Designing a minibinder for ribonuclease P protein component 2

The target is ribonuclease P protein component 2 from a Candidatus Bathyarchaeota archaeon.

Target sequence: MVKLFRQRYLMFKVVCGKTLSKTEVWKAIVESFRMLLGVLGLSQANLTLIEYDEKKQVGVLRCSHKFLDAVRASLTFINQINNEKANVYSLRVSGTLKTLHEFKAKIAEKL

Starting binder: MDFEDLTEEEVKEMLDEMVEEAKKSGKPDEELIEEFKEAFLEEFKSAKKNRILVKALQSQRESFLKLIQ

Folding the sequences together gives this model.
């Protein structure tokens, strides 16, 4: 029997007093997720950083739909990255990258 | 009163108070604050029965206010 396998894409914003690299942000997210769900949860979530815009500090994660809320909580709990105060919050969740890219373009026009 | 017991309207009022407090502290980035407020409220609506996410949101509000002051 084939199980339905579904992915979700989550666009997020990073707020920090300094500009953070893609690598710094990814490490912080993975560490927060490991603290919450452990190594087994991490291996099951298929958590991946698809893209990160270092100028806007906006990125896109991909994960299994079953772990979406755990990913949301992992981002929301972050309060520092590399000893700098930081905040990470979700902007939009979608089943496709196309929808998130359209959303990102609309936000850029308002800015 | 516990954060988990707040209605969506009470959370909205709490966020509005946070915005006013931030404005009094100097030169806040109003667009960033409104973006956070909208994102927070949407996450709160979707987290209704997820106690871990609600607790994360409670912690995030306090840390965000300190970050932007």
């Amino acid at each position: 029997m084939v199980k339905l396998f579904r992915q979700r894409y989550l666009m997020f914003k990073v707020v920090c007093g300094k500009t953070l690299s893609k690598t710094e942000v990814w490490k912080a997210i993975v560490e927060s997720f490991r603290m919450l769900l452990g190594v087994l949860g991490l291996s099951q979530a298929n958590l991946t950083l698809i893209e990160y815009d270092e100028k806007k500090q906006v990125g896109v994660l991909r994960c299994s739909h079953k772990f979406l809320d755990a990913v949301r909580a992992s981002l929301t709990f972050i309060n520092q990255i590399n000893n700098e105060k930081a905040n990470v919050y979700s902007l939009r969740v979608s089943g496709t990258l196309k929808t998130l890219h359209e959303f990102k373009a609309k936000i850029a026009e308002k800015l | 009163m516990d954060f988990e017991d707040l209605t969506e309207e009470e959370v909205k009022e709490m966020l509005d108070e946070m915005v006013e407090e931030a404005k009094k502290s100097g030169k806040p980035d109003e667009e960033l604050i409104e973006e956070f407020k909208e994102a927070f409220l949407e996450e709160f609506k979707s987290a209704k029965k997820n106690r871990i996410l609600v607790k994360a949101l409670q912690s995030q509000r306090e840390s965000f206010l300190k970050l932007i002051q």

All structures and effects on binding below are computed predictions, not measurements.

Q: What happens with Phe36Leu, in the binder's second helix?

A: Predicted binding is greatly reduced relative to the starting sequence, which remains the working design. Phe36 rests against the target's Tyr89, on a strand, and with leucine the model cannot place the binder reliably. Leucine is also hydrophobic, so the flat aromatic ring may be what matters.

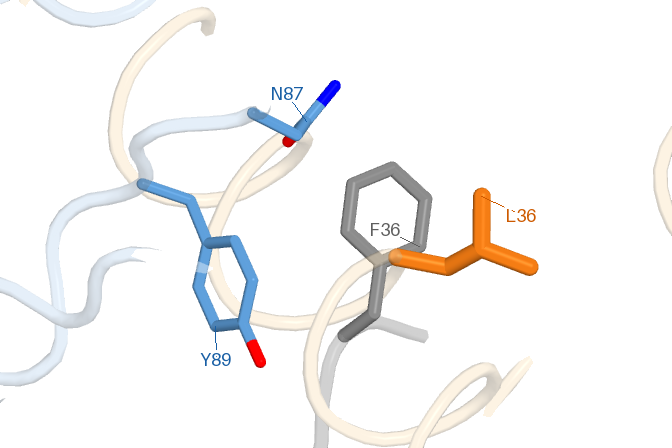
Phe36Leu overlaid on the earlier pose, with the old side chain gray, the new one orange and target residues Asn87 and Tyr89 blue. These views use one predicted model apiece and draw its polar contacts as dashes; the text goes by what most predictions agree on, which may be fewer bonds.

Q: How does Leu65Asn, in the third helix, fare?

A: It ranks worse and is dropped. Neither residue keeps steady contact with the target, so contacts do not explain the result. Asparagine is a poorer helix former than leucine and might unsettle the binder's own fold.

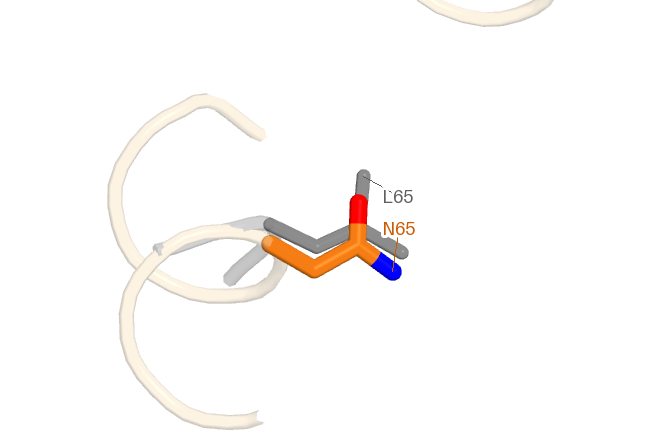
Leu65Asn, with no target residue near enough to draw.

Q: What does Leu32Tyr do in the second helix?

A: It is predicted to weaken binding sharply. Leu32 makes a nonpolar contact with the target's Val15, whereas the tyrosine variant has no dependable bound arrangement. A rigid ring tipped with a hydroxyl may be too bulky or too polar here.

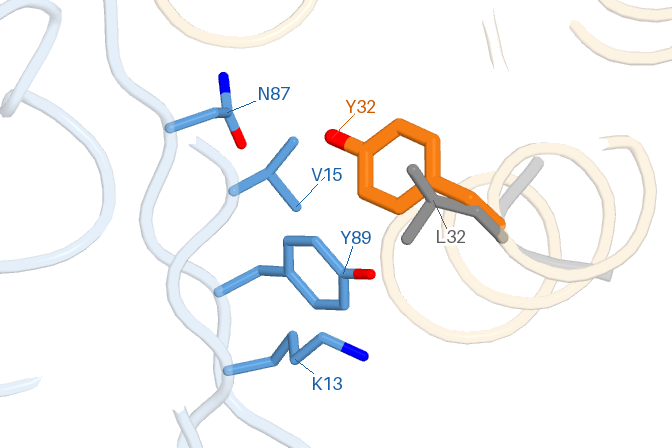
Leu32Tyr overlaid on the earlier pose, with target residues Lys13, Val15, Asn87 and Tyr89.

Q: What about Gln58Glu, in the third helix?

A: The predicted effect is positive, and this variant becomes the working design. Neither glutamine nor the negatively charged glutamate touches the target consistently. Elsewhere, the binder's Leu67 gains contact with the target's Asn87, which could reflect a subtle shift of the helix, but no direct contact explains the gain.

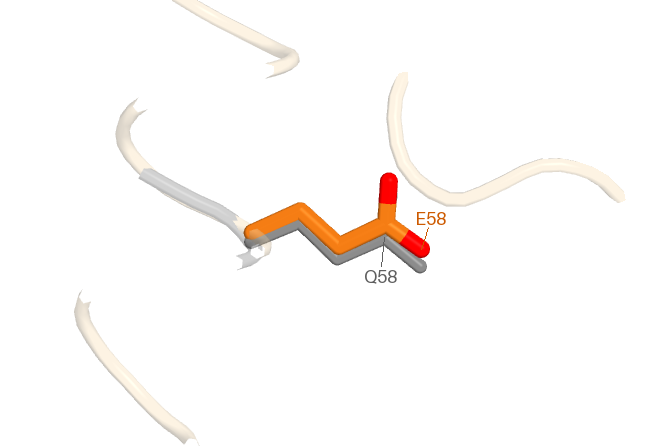
Gln58Glu, with no target residue within drawing range.

Q: How does the third helix take Ala56Trp?

A: The variant is far less likely to bind, by the model. Alanine's methyl group nestles among Ala73, Thr76 and Phe77 on a target helix. With tryptophan, no convincing complex emerges, probably because its large double ring has no room between the helices.

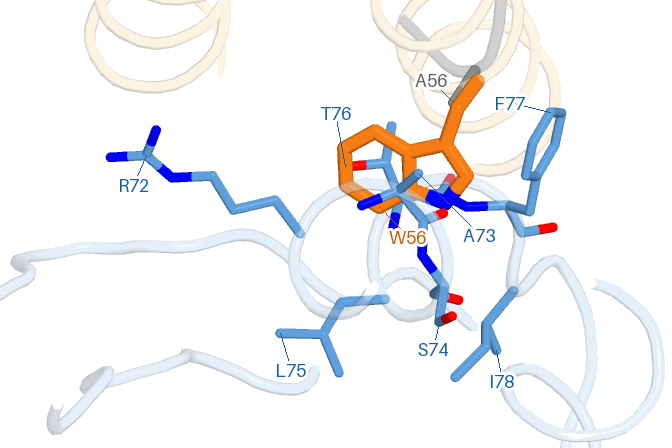
Ala56Trp overlaid on the earlier pose, with target residues including Ala73, Thr76 and Phe77.

Q: What follows from Gln60Asn, one turn along the same helix?

A: Predicted binding is reduced. Gln60 lies against the target's Thr76 and Asn87, and hydrogen bonds to Asn87 and the backbone of Val88. Asparagine bonds to Thr76 instead, and the binder sits differently. Being one carbon shorter, it probably cannot carry its amide as far as the target's strand.

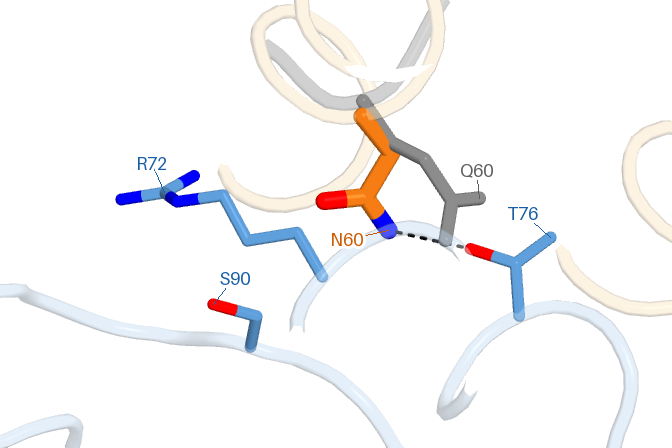
Gln60Asn, with the old binder overlaid on the new pose beside target residues Arg72, Thr76 and Ser90.

Q: Back in the second helix, how does Leu32Met compare?

A: Predicted binding is essentially unchanged, and leucine stays. Methionine preserves the contact with the target's Val15, while the binder's Glu31 picks up one with the target's Leu111. Together with the tyrosine result, this suggests that the site suits a flexible, nonaromatic hydrophobic side chain.

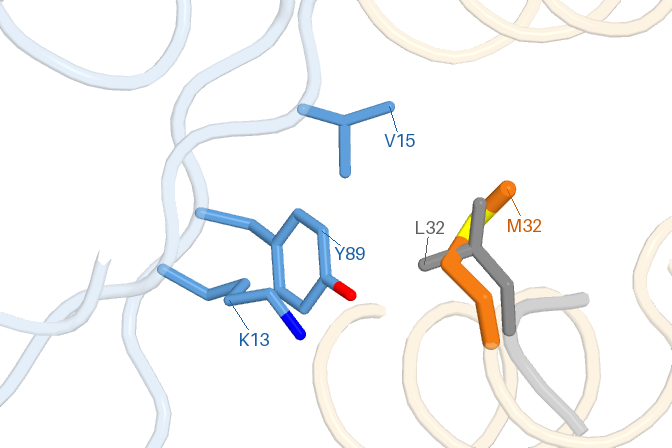
Leu32Met beside target residues Lys13, Val15 and Tyr89.

Q: What is the effect of Glu43Ser, later in that helix?

A: The predicted effect is negative. Glu43 leans on the target's Arg72 and forms a salt bridge with it, while the short, neutral serine only grazes it. The target's Asn87 also trades a hydrogen bond with the binder's Ser63 for one with the backbone of binder Gln60. The lost charge pair is the likeliest cause.

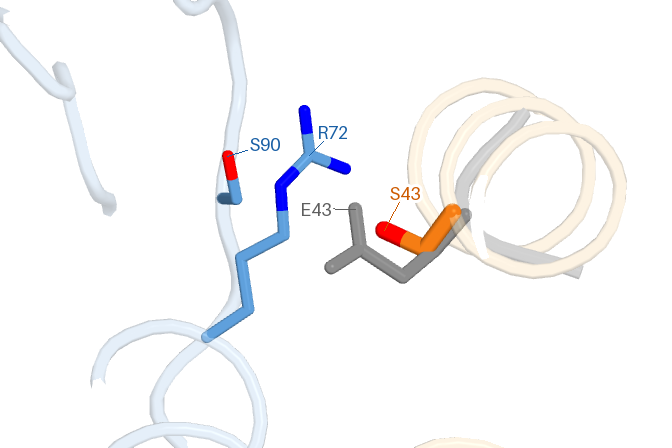
Glu43Ser beside target residues Arg72 and Ser90.

Q: Where does Phe36Ile, in the second helix, rank?

A: It ranks far worse. The ring that met the target's Tyr89 is gone, and the binder's placement becomes uncertain. Since neither leucine nor isoleucine can stand in for phenylalanine, hydrophobicity alone appears insufficient here.

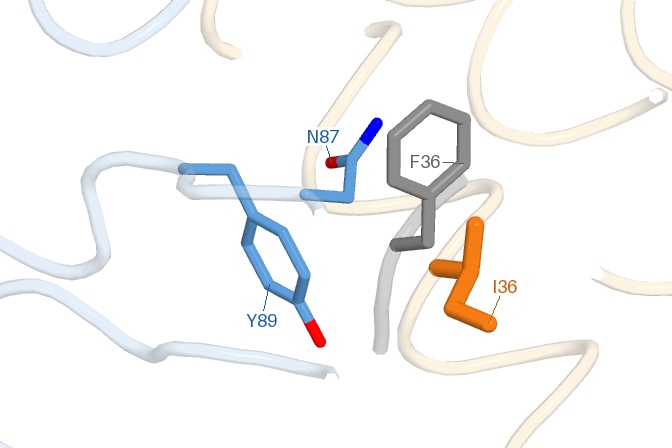
Phe36Ile overlaid on the earlier pose, with target residues Asn87 and Tyr89.

Q: What does Phe64Arg do in the third helix?

A: It is predicted to weaken binding severely. Phe64 lies against the target's Asn87, and with arginine the model finds no trustworthy binding mode. A flexible, charged side chain may replace the ring poorly, either at the interface or within the binder's fold.

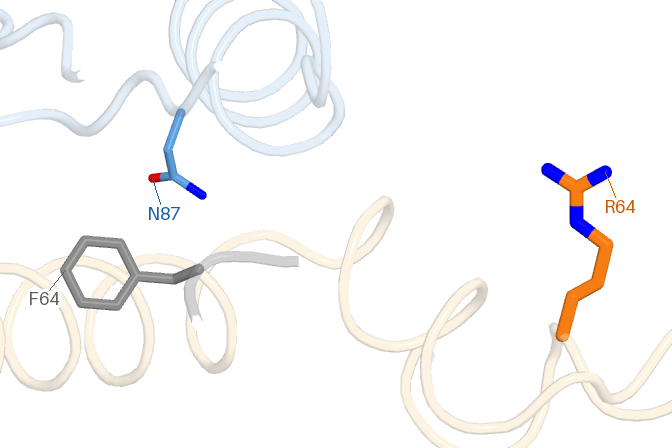
Phe64Arg overlaid on the earlier pose, with target residue Asn87.

Q: And Leu57Asn, earlier in that helix?

A: Predicted binding falls steeply. Leu57 presses against the target's Thr76, but the asparagine variant cannot be positioned with confidence. Threonine offers a methyl group for nonpolar packing, which a small polar amide is probably ill suited to cover.

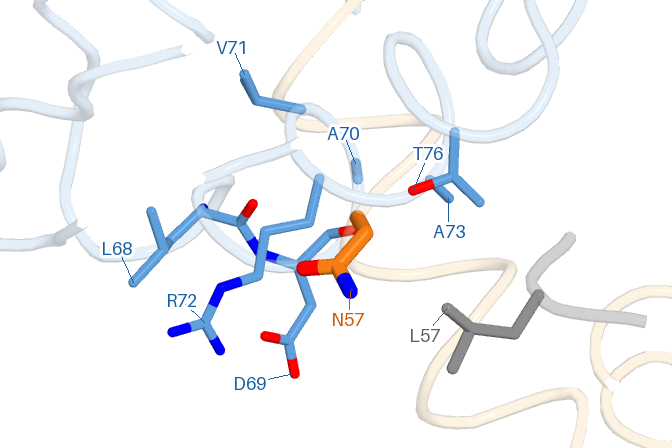
Leu57Asn overlaid on the earlier pose, with target residues including Arg72, Ala73 and Thr76.

Q: How does Ala56Gly, also in the third helix, fare?

A: It ranks better and joins Gln58Glu in the working design. Alanine's packing against the target's Ala73, Thr76 and Phe77 gives way to a hydrogen bond from the glycine backbone to Thr76. Glycine usually costs helix stability, but here it may let the helices approach more closely, which fits the tryptophan result.

Other contacts shift too. The binder's Glu43 now meets the target's Ser90. Binder Gln60 settles against target Tyr89 and exchanges its earlier contacts with target Asn87 for a backbone hydrogen bond, while binder Leu67 leaves Asn87.

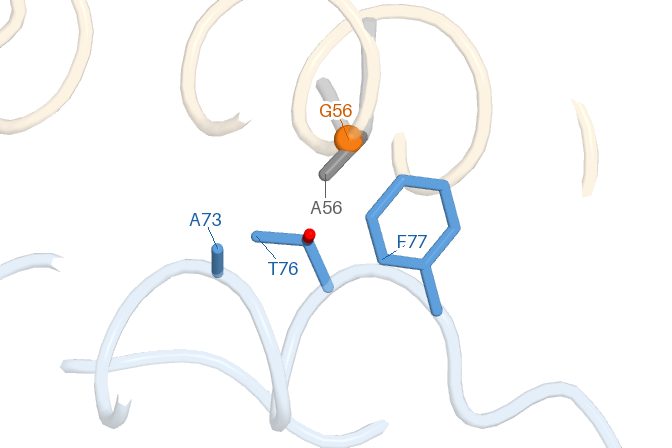
Ala56Gly beside target residues Ala73, Thr76 and Phe77.

Q: What happens with Leu67Phe, near the binder's C-terminus?

A: The variant is less likely to bind, by the model. Leu67 touches the target's Val15, Lys85 and Ala86. Phenylalanine keeps Val15 and Lys85 but swaps Ala86 for Cys16, suggesting that the larger ring fits this patch less comfortably.

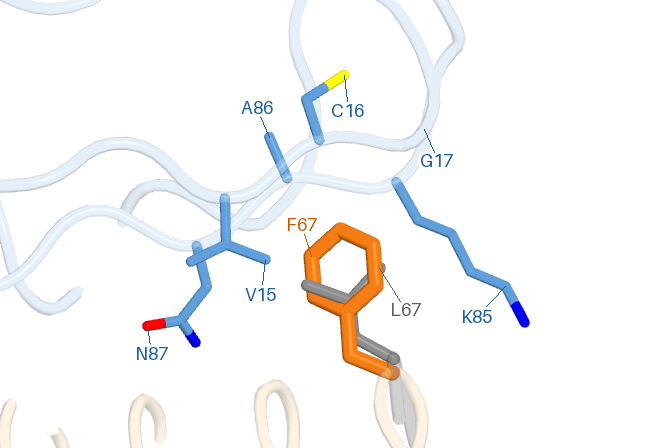
Leu67Phe with target residues including Val15, Cys16, Lys85 and Ala86.

Q: How does Lys55Ala, in the third helix, compare?

A: It ranks about the same and is not carried forward. Lysine and alanine both merely brush the target's Phe77, so the long, positively charged side chain seems to add little.

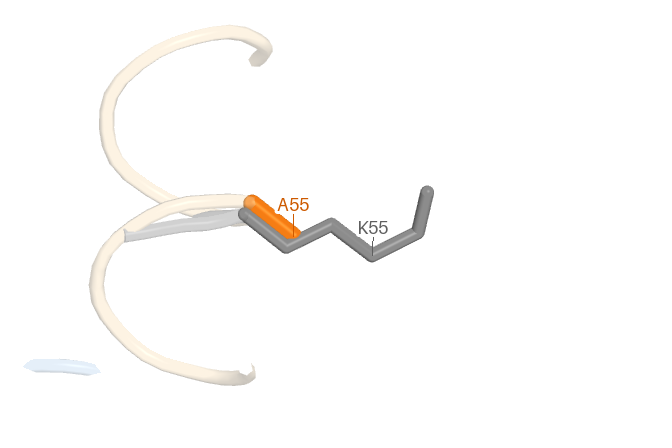
Lys55Ala, with no target residue close enough to show.

Q: What comes of Ser46Tyr, late in the second helix?

A: Predicted binding holds roughly level, so serine stays. Ser46 hydrogen bonds to the target's Arg72. Tyrosine instead bonds to the target's Asp69 and lies against both residues, while binder Glu43 loses touch with target Ser90. The gains and losses may simply cancel.

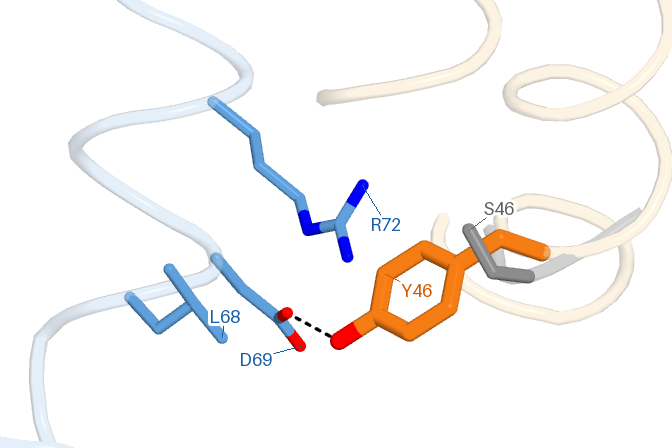
Ser46Tyr beside target residues Leu68, Asp69 and Arg72.

Q: What about Ala39Asp, in the middle of that helix?

A: The predicted effect is strongly negative. Ala39 sits against the target's Tyr89, whereas aspartate only skims the target's Leu91. The binder's Glu35 also loses its hydrogen bond to Tyr89 and its packing with Tyr89 and Leu91. A charge is probably costly to bury in this snug spot, and it may repel Glu35 a turn away.

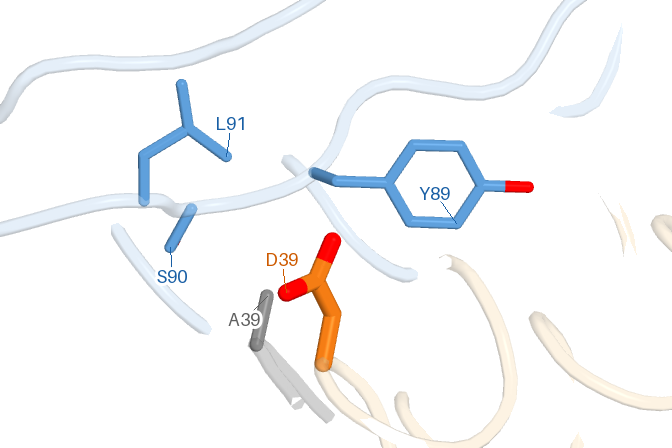
Ala39Asp beside target residues Tyr89, Ser90 and Leu91.

Q: What does Glu42Ser do in the same helix?

A: It leaves predicted binding about unchanged and is not kept. Neither side chain has a lasting contact with the target. The backbone hydrogen bond from binder Gly56 to target Thr76 disappears, which suggests that this bond alone does not account for glycine's advantage.

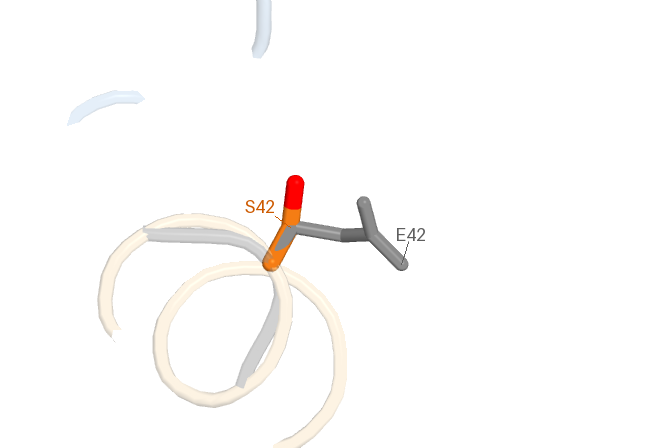
Glu42Ser, with no target residue near enough to appear.

The best design overall carries Gln58Glu and Ala56Gly. It ranks better than the starting binder, and its interface is predicted with confidence.

Final binder: MDFEDLTEEEVKEMLDEMVEEAKKSGKPDEELIEEFKEAFLEEFKSAKKNRILVKGLESQRESFLKLIQ

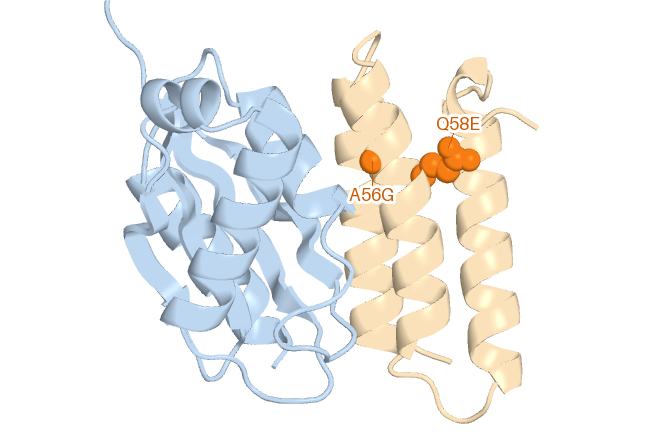
The whole final complex, with the target pale blue, the binder pale orange and the changed positions, Gly56 and Glu58, as orange spheres.

Along the target's strands, the predictions favor an aromatic ring at binder position 36 and a small, uncharged residue at 39, both against the target's Tyr89. The target's Val15 suits leucine or methionine at 32 and leucine at 67, and its Asn87 suits phenylalanine at 64. Glutamine at 60 has the reach to link the target's strand and helix. On that helix, around the target's Thr76, the model prefers leucine at 57 and minimal bulk at 56, with glycine ahead of alanine.

Acidic residues complement the target's positive charges: binder Glu43 pairs with target Arg72, and binder Glu35, never mutated here, pairs with target Lys13. Glutamate is also favored at 58, for no reason evident in the contacts, while 42, 46 and 55 tolerate the mutations tried. The predictions argue against bulky rings at 32, 56 and 67, aliphatic replacements at 36, aspartate at 39, serine at 43, arginine at 64, and asparagine at 57, 60 or 65.